The target was the cystatin fetuin-A-type domain of mouse alpha-2-HS-glycoprotein.

Target sequence: KLCPRCPLLTPFNDTNVVHTVNTALAAFNTQNNGTYFKLVEISRAQNVPLPVSTLVEFVIAATDCTAKEVTDPAKCNLLAEKQHGFCKANLMHNLGGEEVSVACKLF

Starting antibody Fv, with each chain numbered sequentially: VH: EVQLVQSGAEVKKPGESLKISCKGSGYTSIGFFIGWVRQMPGKGLEWMGIIYAYDSATRYSPSFQGQVTISADKSITTAYLQWSSLKASDTAMYYCARFEYDPDKGPTLLWGQGTLVTVSS VL: DIVMTQTPLSSPVTLGQPASISCRSSQSLTASDGKRRLSWLQQRPGQPPRLLIYEASKRASGVPDRFSGSGAGTDFTLKISRVEAEDVGVYYCMQTLGYSATFGGGTKVEIK

In silico complex, binder last:
């Protein structure tokens, strides 16, 4: 049963969740000046009402592209023996708009 | 469409208390922010502080910490700015501003019409 | 607190001519996501402020294209390509990096 005042887990297809994952992964690929990583799956998502933010956890995998060379991510293929990563991210809404933070651990 | 309506002009004497309001209409989100801005006659804009309407958490500009109280009533989407003891130097126009983010449209900022507070002997 | 320094204080302009307003911040206004948390406000005489530009260069809804914003880091500029009578008023830069804003001192644009 839902708790009206509690943070609720959010469906993975929620627009804000998808936006948050995409924003966080893009930030990670920009910071990670090597292999381009793609989303494998979202494992946890939660919209938090205060401060207004979206918390996500997701799995990424290496592709055959490099981050600085990618022009069309749809053309990057997951590698057969792919390095994976687990990421936690937070997208916060503040006075200026959104800010994202992301931390990924690669395996 | 969101509109912010502030309470009417006030004429007060030094030492009196005052609470002015900023009421939103058409609000669709409980995660919005209301900020208060002072504009003294003939002067620029000064940030006073902000409240998160959902949990009533506040953050004050250092110049206004302890000088005013910012509060909200989440059930009617109204924010308040309050003085326990007005000074003549509090004579100013006071604006509220609503900061909200739409994931599809980006950040928005709406302003109330202002509340003129005049404090004189 | 982030200090915002705005110049000039007053900008008298011949109708139809350009105006340029400068804003300098005491620290970078680039957020962790690369977006610049700098906005420009217009306050016409007797009216509340209104948002003109957000994220340094994006025009708010309903703002004419004669208004443009630019800049990065600590230095930002608002330009009005052809000043019209309705542009008279005071313009403020505003930083919005977190949950506390600060404003520039304002620039009065007036027709000479």
């Amino acid at each position: 049963k839902l708790c009206p005042r509690c943070p609720l887990l959010t469906p993975f297809n929620d627009t804000n969740v998808v936006h948050t994952v995409n924003t966080a992964l893009a930030a990670f690929n920009t910071q990670n000046n090597g292999t381009y990583f793609k989303l494998v799956e979202i494992s946890r998502a939660q919209n938090v009402p205060l401060p207004v933010s979206t918390l996500v956890e997701f799995v990424i995998a290496a592709t055959d592209c490099t981050a600085k060379e990618v022009t069309d991510p749809a053309k990057c293929n997951l590698l057969a023996e792919k390095q994976h990563g687990f990421c936690k991210a937070n997208l916060m809404h503040n006075l200026g708009g959104e800010e994202v933070s992301v931390a990924c651990k690669l395996f | 469409e969101v509109q912010l309506v502030q309470s009417g002009a006030e004429v007060k004497k030094p030492g009196e208390s005052l609470k002015i309001s900023c009421k939103g209409s058409g609000y669709t989100s409980i995660g919005f922010f209301i900020g208060w801005v002072r504009q003294m006659p003939g002067k620029g804009l000064e940030w006073m502080g902000i409240i998160y309407a959902y949990d009533s958490a506040t953050r004050y500009s250092p110049s206004f910490q302890g000088q005013v109280t910012i509060s909200a009533d989440k059930s009617i989407t109204t924010a308040y700015l309050q003085w326990s003891s007005l000074k003549a130097s509090d004579t100013a126009m006071y604006y509220c501003a609503r900061f909200e983010y739409d994931p599809d449209k980006g950040p928005t900022l709406l302003w109330g019409q202002g509340t003129l507070v005049t404090v004189s002997s | 607190d982030i200090v915002m320094t705005q110049t000039p204080l007053s900008s008298p302009v011949t109708l139809g001519q350009p105006a340029s307003i400068s804003c300098r911040s005491s620290q970078s206004l680039t957020a962790s996501d690369g977006k610049r948390r700098l906005s420009w406000l217009q306050q016409r005489p007797g009216q509340p402020p209104r948002l003109l530009i957000y994220e340094a260069s994006k025009r708010a809804s309903g703002v004419p294209d004669r208004f443009s914003g630019s800049g990065a880091g600590t230095d930002f500029t608002l330009k009005i390509s052809r000043v019209e009578a309705e542009d008279v008023g005071v313009y403020y830069c505003m930083q919005t990096l977190g949950y506390s804003a600060t404003f520039g001192g304002g620039t009065k644009v007036e027709i000479k």

All structures were modeled, and every effect on binding is an estimate that has not been tested by experiment.

## Candidate 1: light E55L

Light E55L, in CDR-L2, brought no predicted change. The mutation exchanged a negatively charged side chain for a hydrophobic one, but neither version of the antibody could be placed reliably on the target, so there were no contacts to compare. The starting design remained the parent sequence.

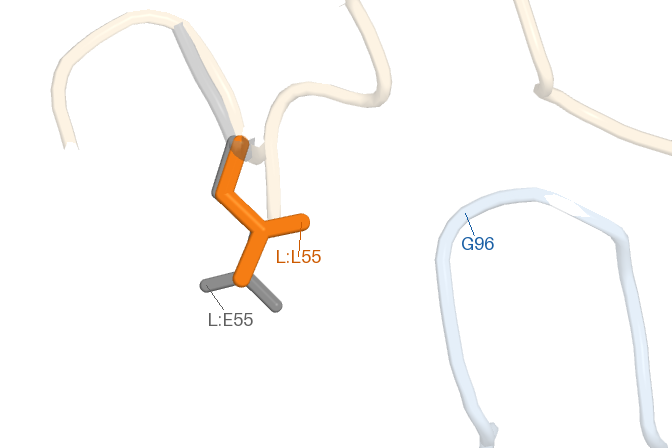
Light E55L near target G96, with the old binder laid onto the new pose, the old side chain in gray, the new one in orange and the target in blue. Here and below, any dashes link polar atoms that lie close in one sampled model; only those that persist from model to model count as bonds in the text.

## Candidate 2: heavy F99W

With heavy F99W, in CDR-H3, the prediction was as poor as before. Tryptophan offered a larger aromatic surface and a hydrogen-bond donor, yet the binding mode stayed unresolved and the mutation was dropped.

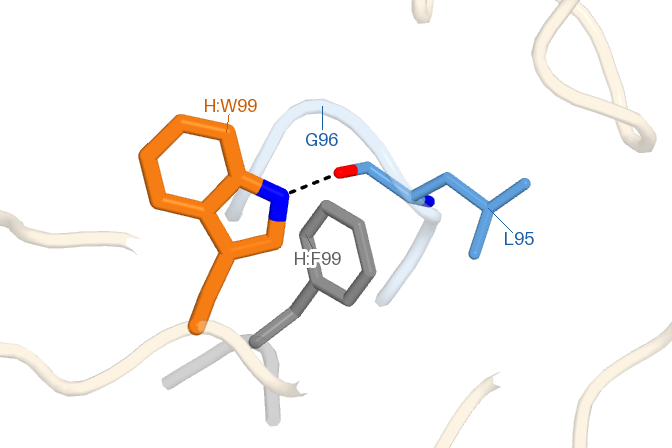
Heavy F99W beside target L95 and G96, with the old binder superimposed on the new pose.

## Candidate 3: heavy Y54V and light K35A

Combining heavy Y54V in CDR-H2 with light K35A in CDR-L1 gave neither a predicted gain nor a loss. Both mutations shortened a side chain, removing an aromatic ring and a positive charge, respectively. No dependable pose emerged, and neither was kept.

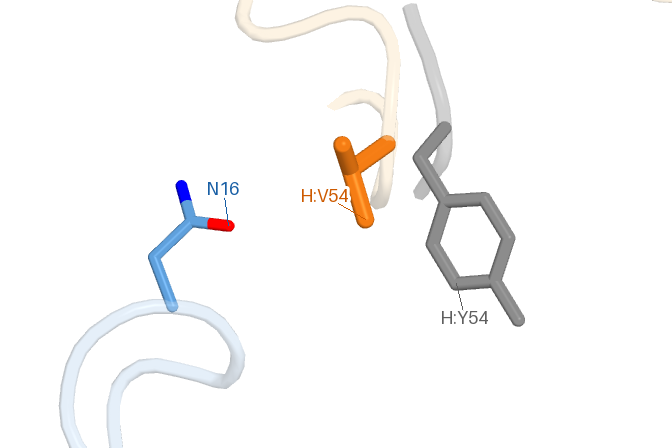
Heavy Y54V near target N16, with the old binder laid onto the new pose.

## Candidate 4: light D33S and Y99N

Light D33S in CDR-L1 and light Y99N in CDR-L3 left the prediction unchanged. Small, neutral polar groups replaced an acid and an aromatic ring, but the antibody's position was still too uncertain to interpret. The parent sequence was retained.

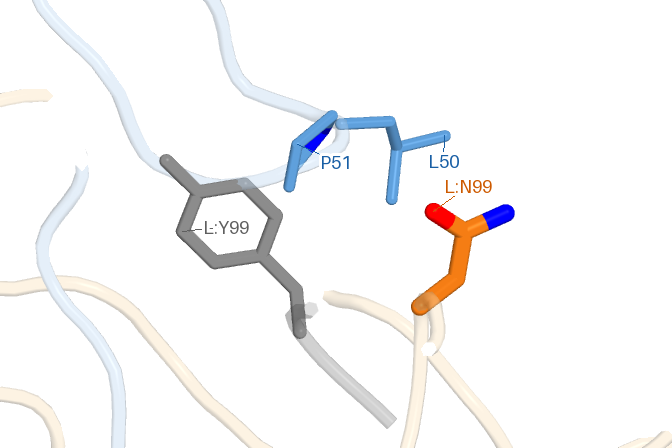
Light Y99N near target L50 and P51, with the old binder overlaid on the new pose.

## Candidate 5: light R37H

No predicted change followed from light R37H in CDR-L1. Replacing the long, cationic arginine with a compact, mostly neutral ring did not settle the antibody on a site, and the mutation was set aside.

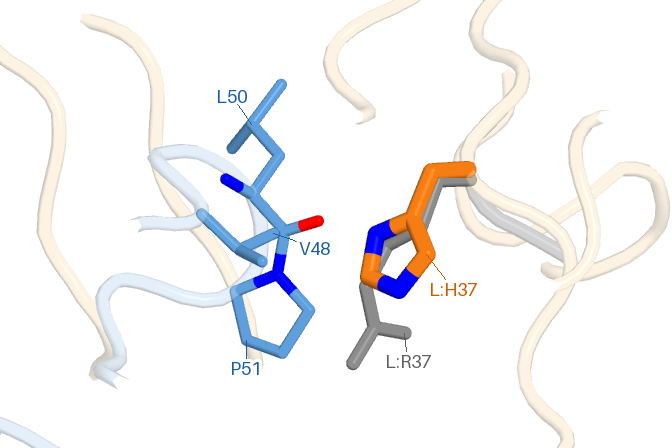
Light R37H with target V48, L50 and P51, the old binder being superimposed on the new pose.

## Candidate 6: heavy D55N and light T96V

Heavy D55N in CDR-H2 and light T96V in CDR-L3 together produced a predicted gain. Whereas the parent sequence had no reliable placement, this candidate adopted a defined pose. Heavy N55 rested against target P49 and hydrogen-bonded to its backbone. Light V96 lay against the target's loop residues L95 and G96 and formed a main-chain hydrogen bond with the backbone of G96.

Both mutations changed chemistry while roughly preserving size. Asparagine can donate a hydrogen bond to a backbone carbonyl, which charged aspartate cannot. Valine replaces the hydroxyl of threonine with a methyl group, plausibly a better neighbor for leucine. Their contributions could not be separated, and both entered the parent sequence.

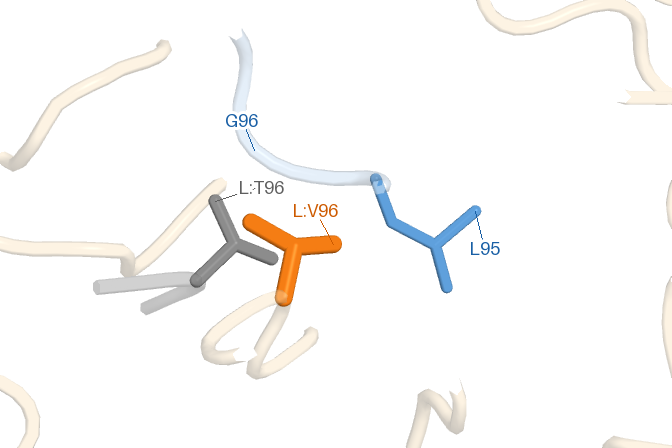
Light T96V beside target L95 and G96.

## Candidate 7: heavy P103E and light R37Y

The pairing of heavy P103E in CDR-H3 with light R37Y in CDR-L1 led to a predicted loss, and the pose became unreliable again. In the parent sequence, light R37 had touched target G96, hydrogen-bonded to the backbones of G96 and E98, and formed a salt bridge with E99. Heavy P103 had made no consistent contact.

Removing the proline may have loosened CDR-H3, or the shift toward negative charge may have been unwelcome near an acidic target segment. Neither mutation could be blamed individually, and the pair was discarded.

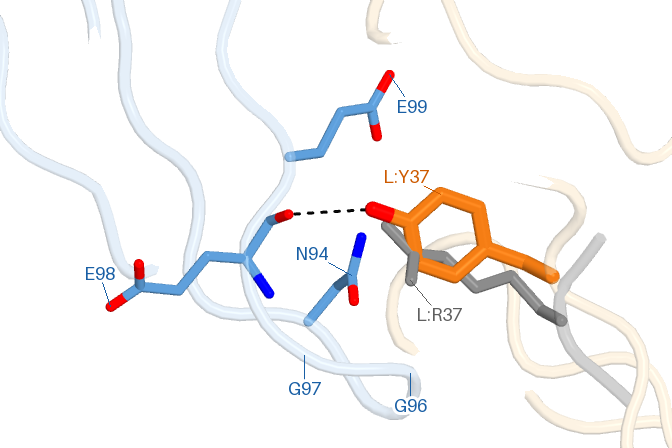
Light R37Y with target N94 and G96 through E99.

## Candidate 8: light Y99I

Light Y99I, in CDR-L3, yielded a predicted gain and was carried forward. The tyrosine had contacted target L50, P51, V52, H93 and N94, with hydrogen bonds to the backbones of V52 and H93. Isoleucine only grazed target H93, N94 and L95. Elsewhere, heavy P107 came against target G96, and light R37 lost its salt bridge to target E99.

These mostly diminished contacts did not explain the gain. One possibility is that a smaller, nonpolar side chain was more easily accommodated beside target L95.

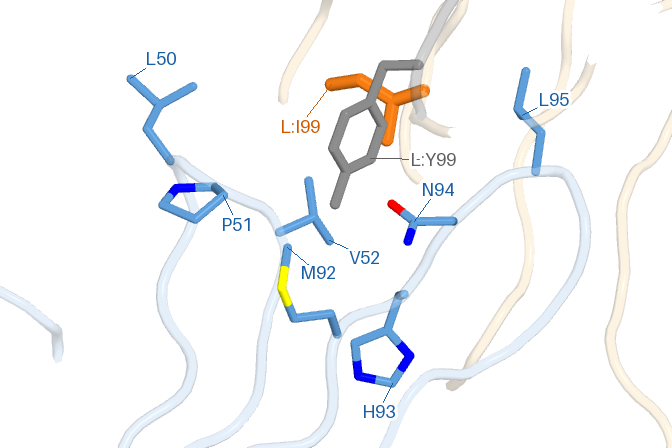
Light Y99I with target L50 through V52 and M92 through L95.

## Candidate 9: light L97T and I99D

Two CDR-L3 mutations, light L97T and I99D, resulted in a predicted loss. Threonine, like leucine, made only marginal contact with target N94, while aspartate kept just a faint contact with target L95. Heavy F33 lost its packing against target V52 and N94. New contacts from heavy S29 to target T15, heavy N55 to the target P49 backbone, and the light S32 backbone to target E99 evidently did not compensate.

A carboxylate beside the hydrophobic target L95 may have carried a desolvation cost, although its effect was not isolated. Both mutations were rejected.

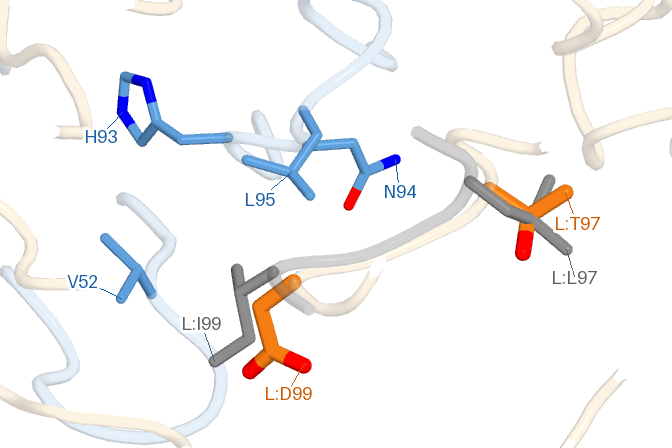
Light I99D and L97T with target V52, H93, N94 and L95.

## Candidate 10: light L97Q

Light L97Q was essentially neutral in the prediction. Leucine had only brushed target N94, whereas glutamine hydrogen-bonded to it through its own backbone, an interaction that does not require the new amide. Light S32 gained contacts with target E99, but heavy I30, F33 and Y54 lost interactions with target H19, N94 and D14, respectively. These shifts may have offset one another, and the parent sequence stood.

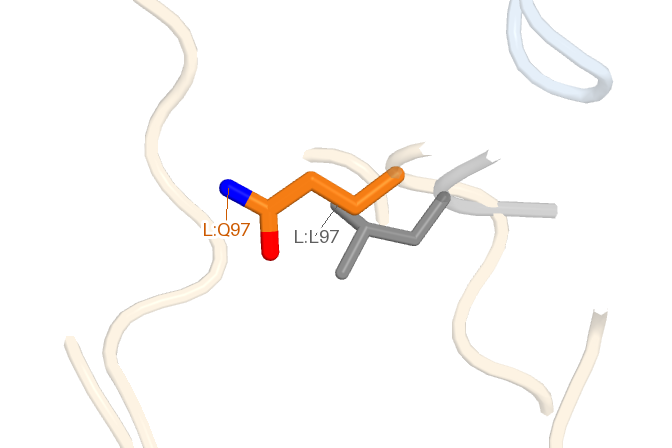
Light L97Q, with no target residue near enough to be drawn.

## Candidate 11: light D33S and R37Y

Light D33S and R37Y, both in CDR-L1, gave a predicted gain. Light D33 had held a negative charge close to target E99, and serine replaced that likely repulsion with a hydrogen bond. Light R37 had contacted target G96 and G97 and hydrogen-bonded to the backbones of G96 and E98. Tyrosine kept the bond to E98, added one to E99, and spread across N94, G96, G97 and E99. Heavy F33 and P107 lost packing against target N94 and G96, respectively, and light S32 lost a hydrogen bond to target E99.

Glycines leave the backbone exposed, which probably suited a flat aromatic ring. Each mutation had appeared earlier without benefit, but with a different partner and parent sequence, so the credit belonged to the pair in this context. Both were retained.

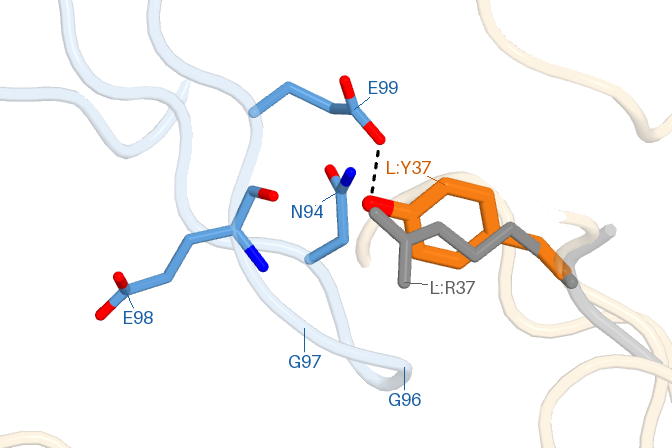
Light R37Y alongside target N94, G96, G97, E98 and E99.

## Candidate 12: light A31S

Light A31S, in CDR-L1, incurred a predicted loss and was not kept. Alanine had packed against target E99, and serine hydrogen-bonded to it instead. Heavy Y52, heavy P107 and light K35 gained contacts, while hydrogen bonds disappeared between heavy Y54 and target D14 and between light Y37 and the target E98 backbone.

The contacts offered no clear cause. With light S33 and Y37 already bonded to target E99, another hydroxyl may have been worth less than the nonpolar packing it replaced.

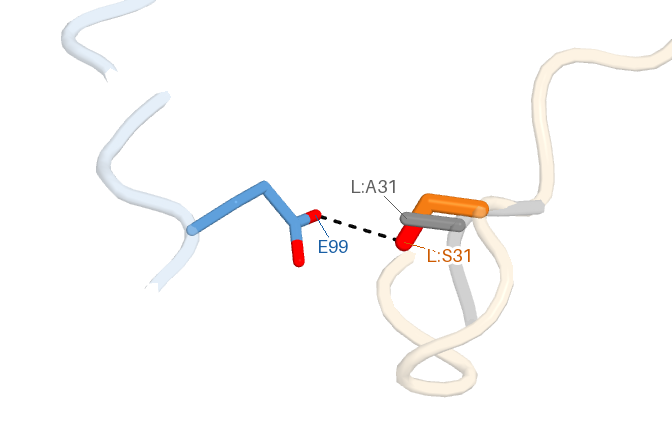
Light A31S beside target E99.

## Candidate 13: light K35R

Predicted binding stayed about level with light K35R in CDR-L1. Lysine had scarcely reached target E98 and E99, whereas arginine formed a salt bridge with E99. Heavy Y52, Y54 and R59 also gained contacts, but heavy F33 parted from target V52 and light Y37 lost its bond to the target E98 backbone. The salt bridge may have done little more than offset these losses and its own desolvation. The parent sequence kept its lysine.

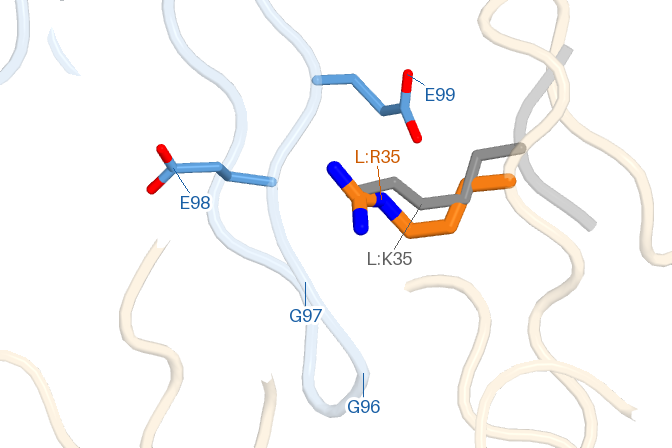
Light K35R with target G96 through E99.

## Candidate 14: heavy Y54N and Y101K

Heavy Y54N in CDR-H2 and heavy Y101K in CDR-H3 made no appreciable predicted difference. Heavy Y54 had hydrogen-bonded to target D14 and N47 and leaned on N47, while the shorter asparagine merely skimmed target N16. Heavy K101 preserved the packing of tyrosine against target G97 and E98. At target N94, light L97 gained a backbone hydrogen bond and light Y37 lost its packing.

A positive charge near target E98 might have balanced the lost CDR-H2 bonds, though no salt bridge appeared. Neither mutation was adopted.

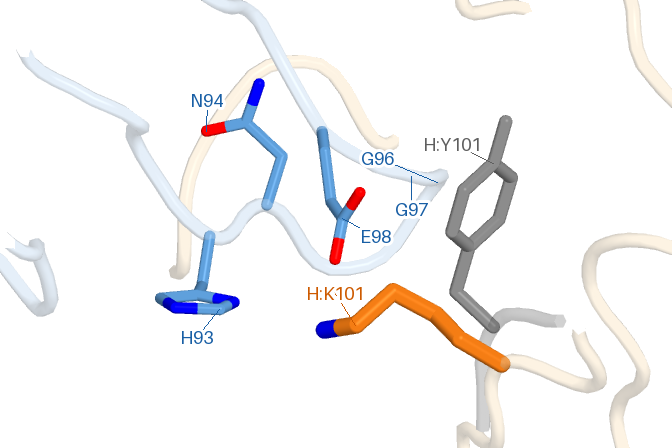
Heavy Y101K with target H93, N94, G96, G97 and E98.

## The resulting design and the target's preferences

Candidate 11 was the best design overall, carrying heavy D55N and light D33S, R37Y, T96V and Y99I. It represented a large predicted gain over the start, with an interface modeled at moderate confidence.

Final sequence: VH: EVQLVQSGAEVKKPGESLKISCKGSGYTSIGFFIGWVRQMPGKGLEWMGIIYAYNSATRYSPSFQGQVTISADKSITTAYLQWSSLKASDTAMYYCARFEYDPDKGPTLLWGQGTLVTVSS VL: DIVMTQTPLSSPVTLGQPASISCRSSQSLTASSGKRYLSWLQQRPGQPPRLLIYEASKRASGVPDRFSGSGAGTDFTLKISRVEAEDVGVYYCMQVLGISATFGGGTKVEIK

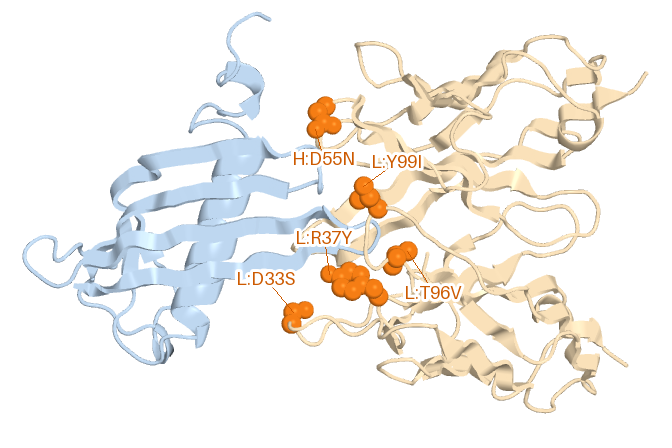
The final complex, with the target in pale blue, the binder in pale orange and the side chains that differ from the start as orange spheres.

The predictions favored a binder centered on target H93 through E99. Target L95 was met by hydrophobic side chains at heavy F33, W47 and F99 and light V96, while light V96 and G98 bonded backbone to backbone with target G96 and L95. Along the adjoining strand, the preferred combination was an aromatic light Y37, a small, neutral hydrogen-bond donor at light S33 and a nonpolar light A31, with heavy Y101 covering target G97 and E98. Isoleucine was preferred to tyrosine at light position 99, and a neutral amide at heavy position 55 accompanied the first defined pose. Heavy Y52, Y54 and P103 extended the interface to target V52, D14, N47 and H19.

The models argued against serine at light position 31 and, less certainly because those mutations came in pairs, against acidic residues at light positions 33 and 99 and heavy positions 55 and 103. They favored nonpolar packing and backbone complementarity, and an added hydrogen bond or salt bridge did not by itself ensure a predicted gain.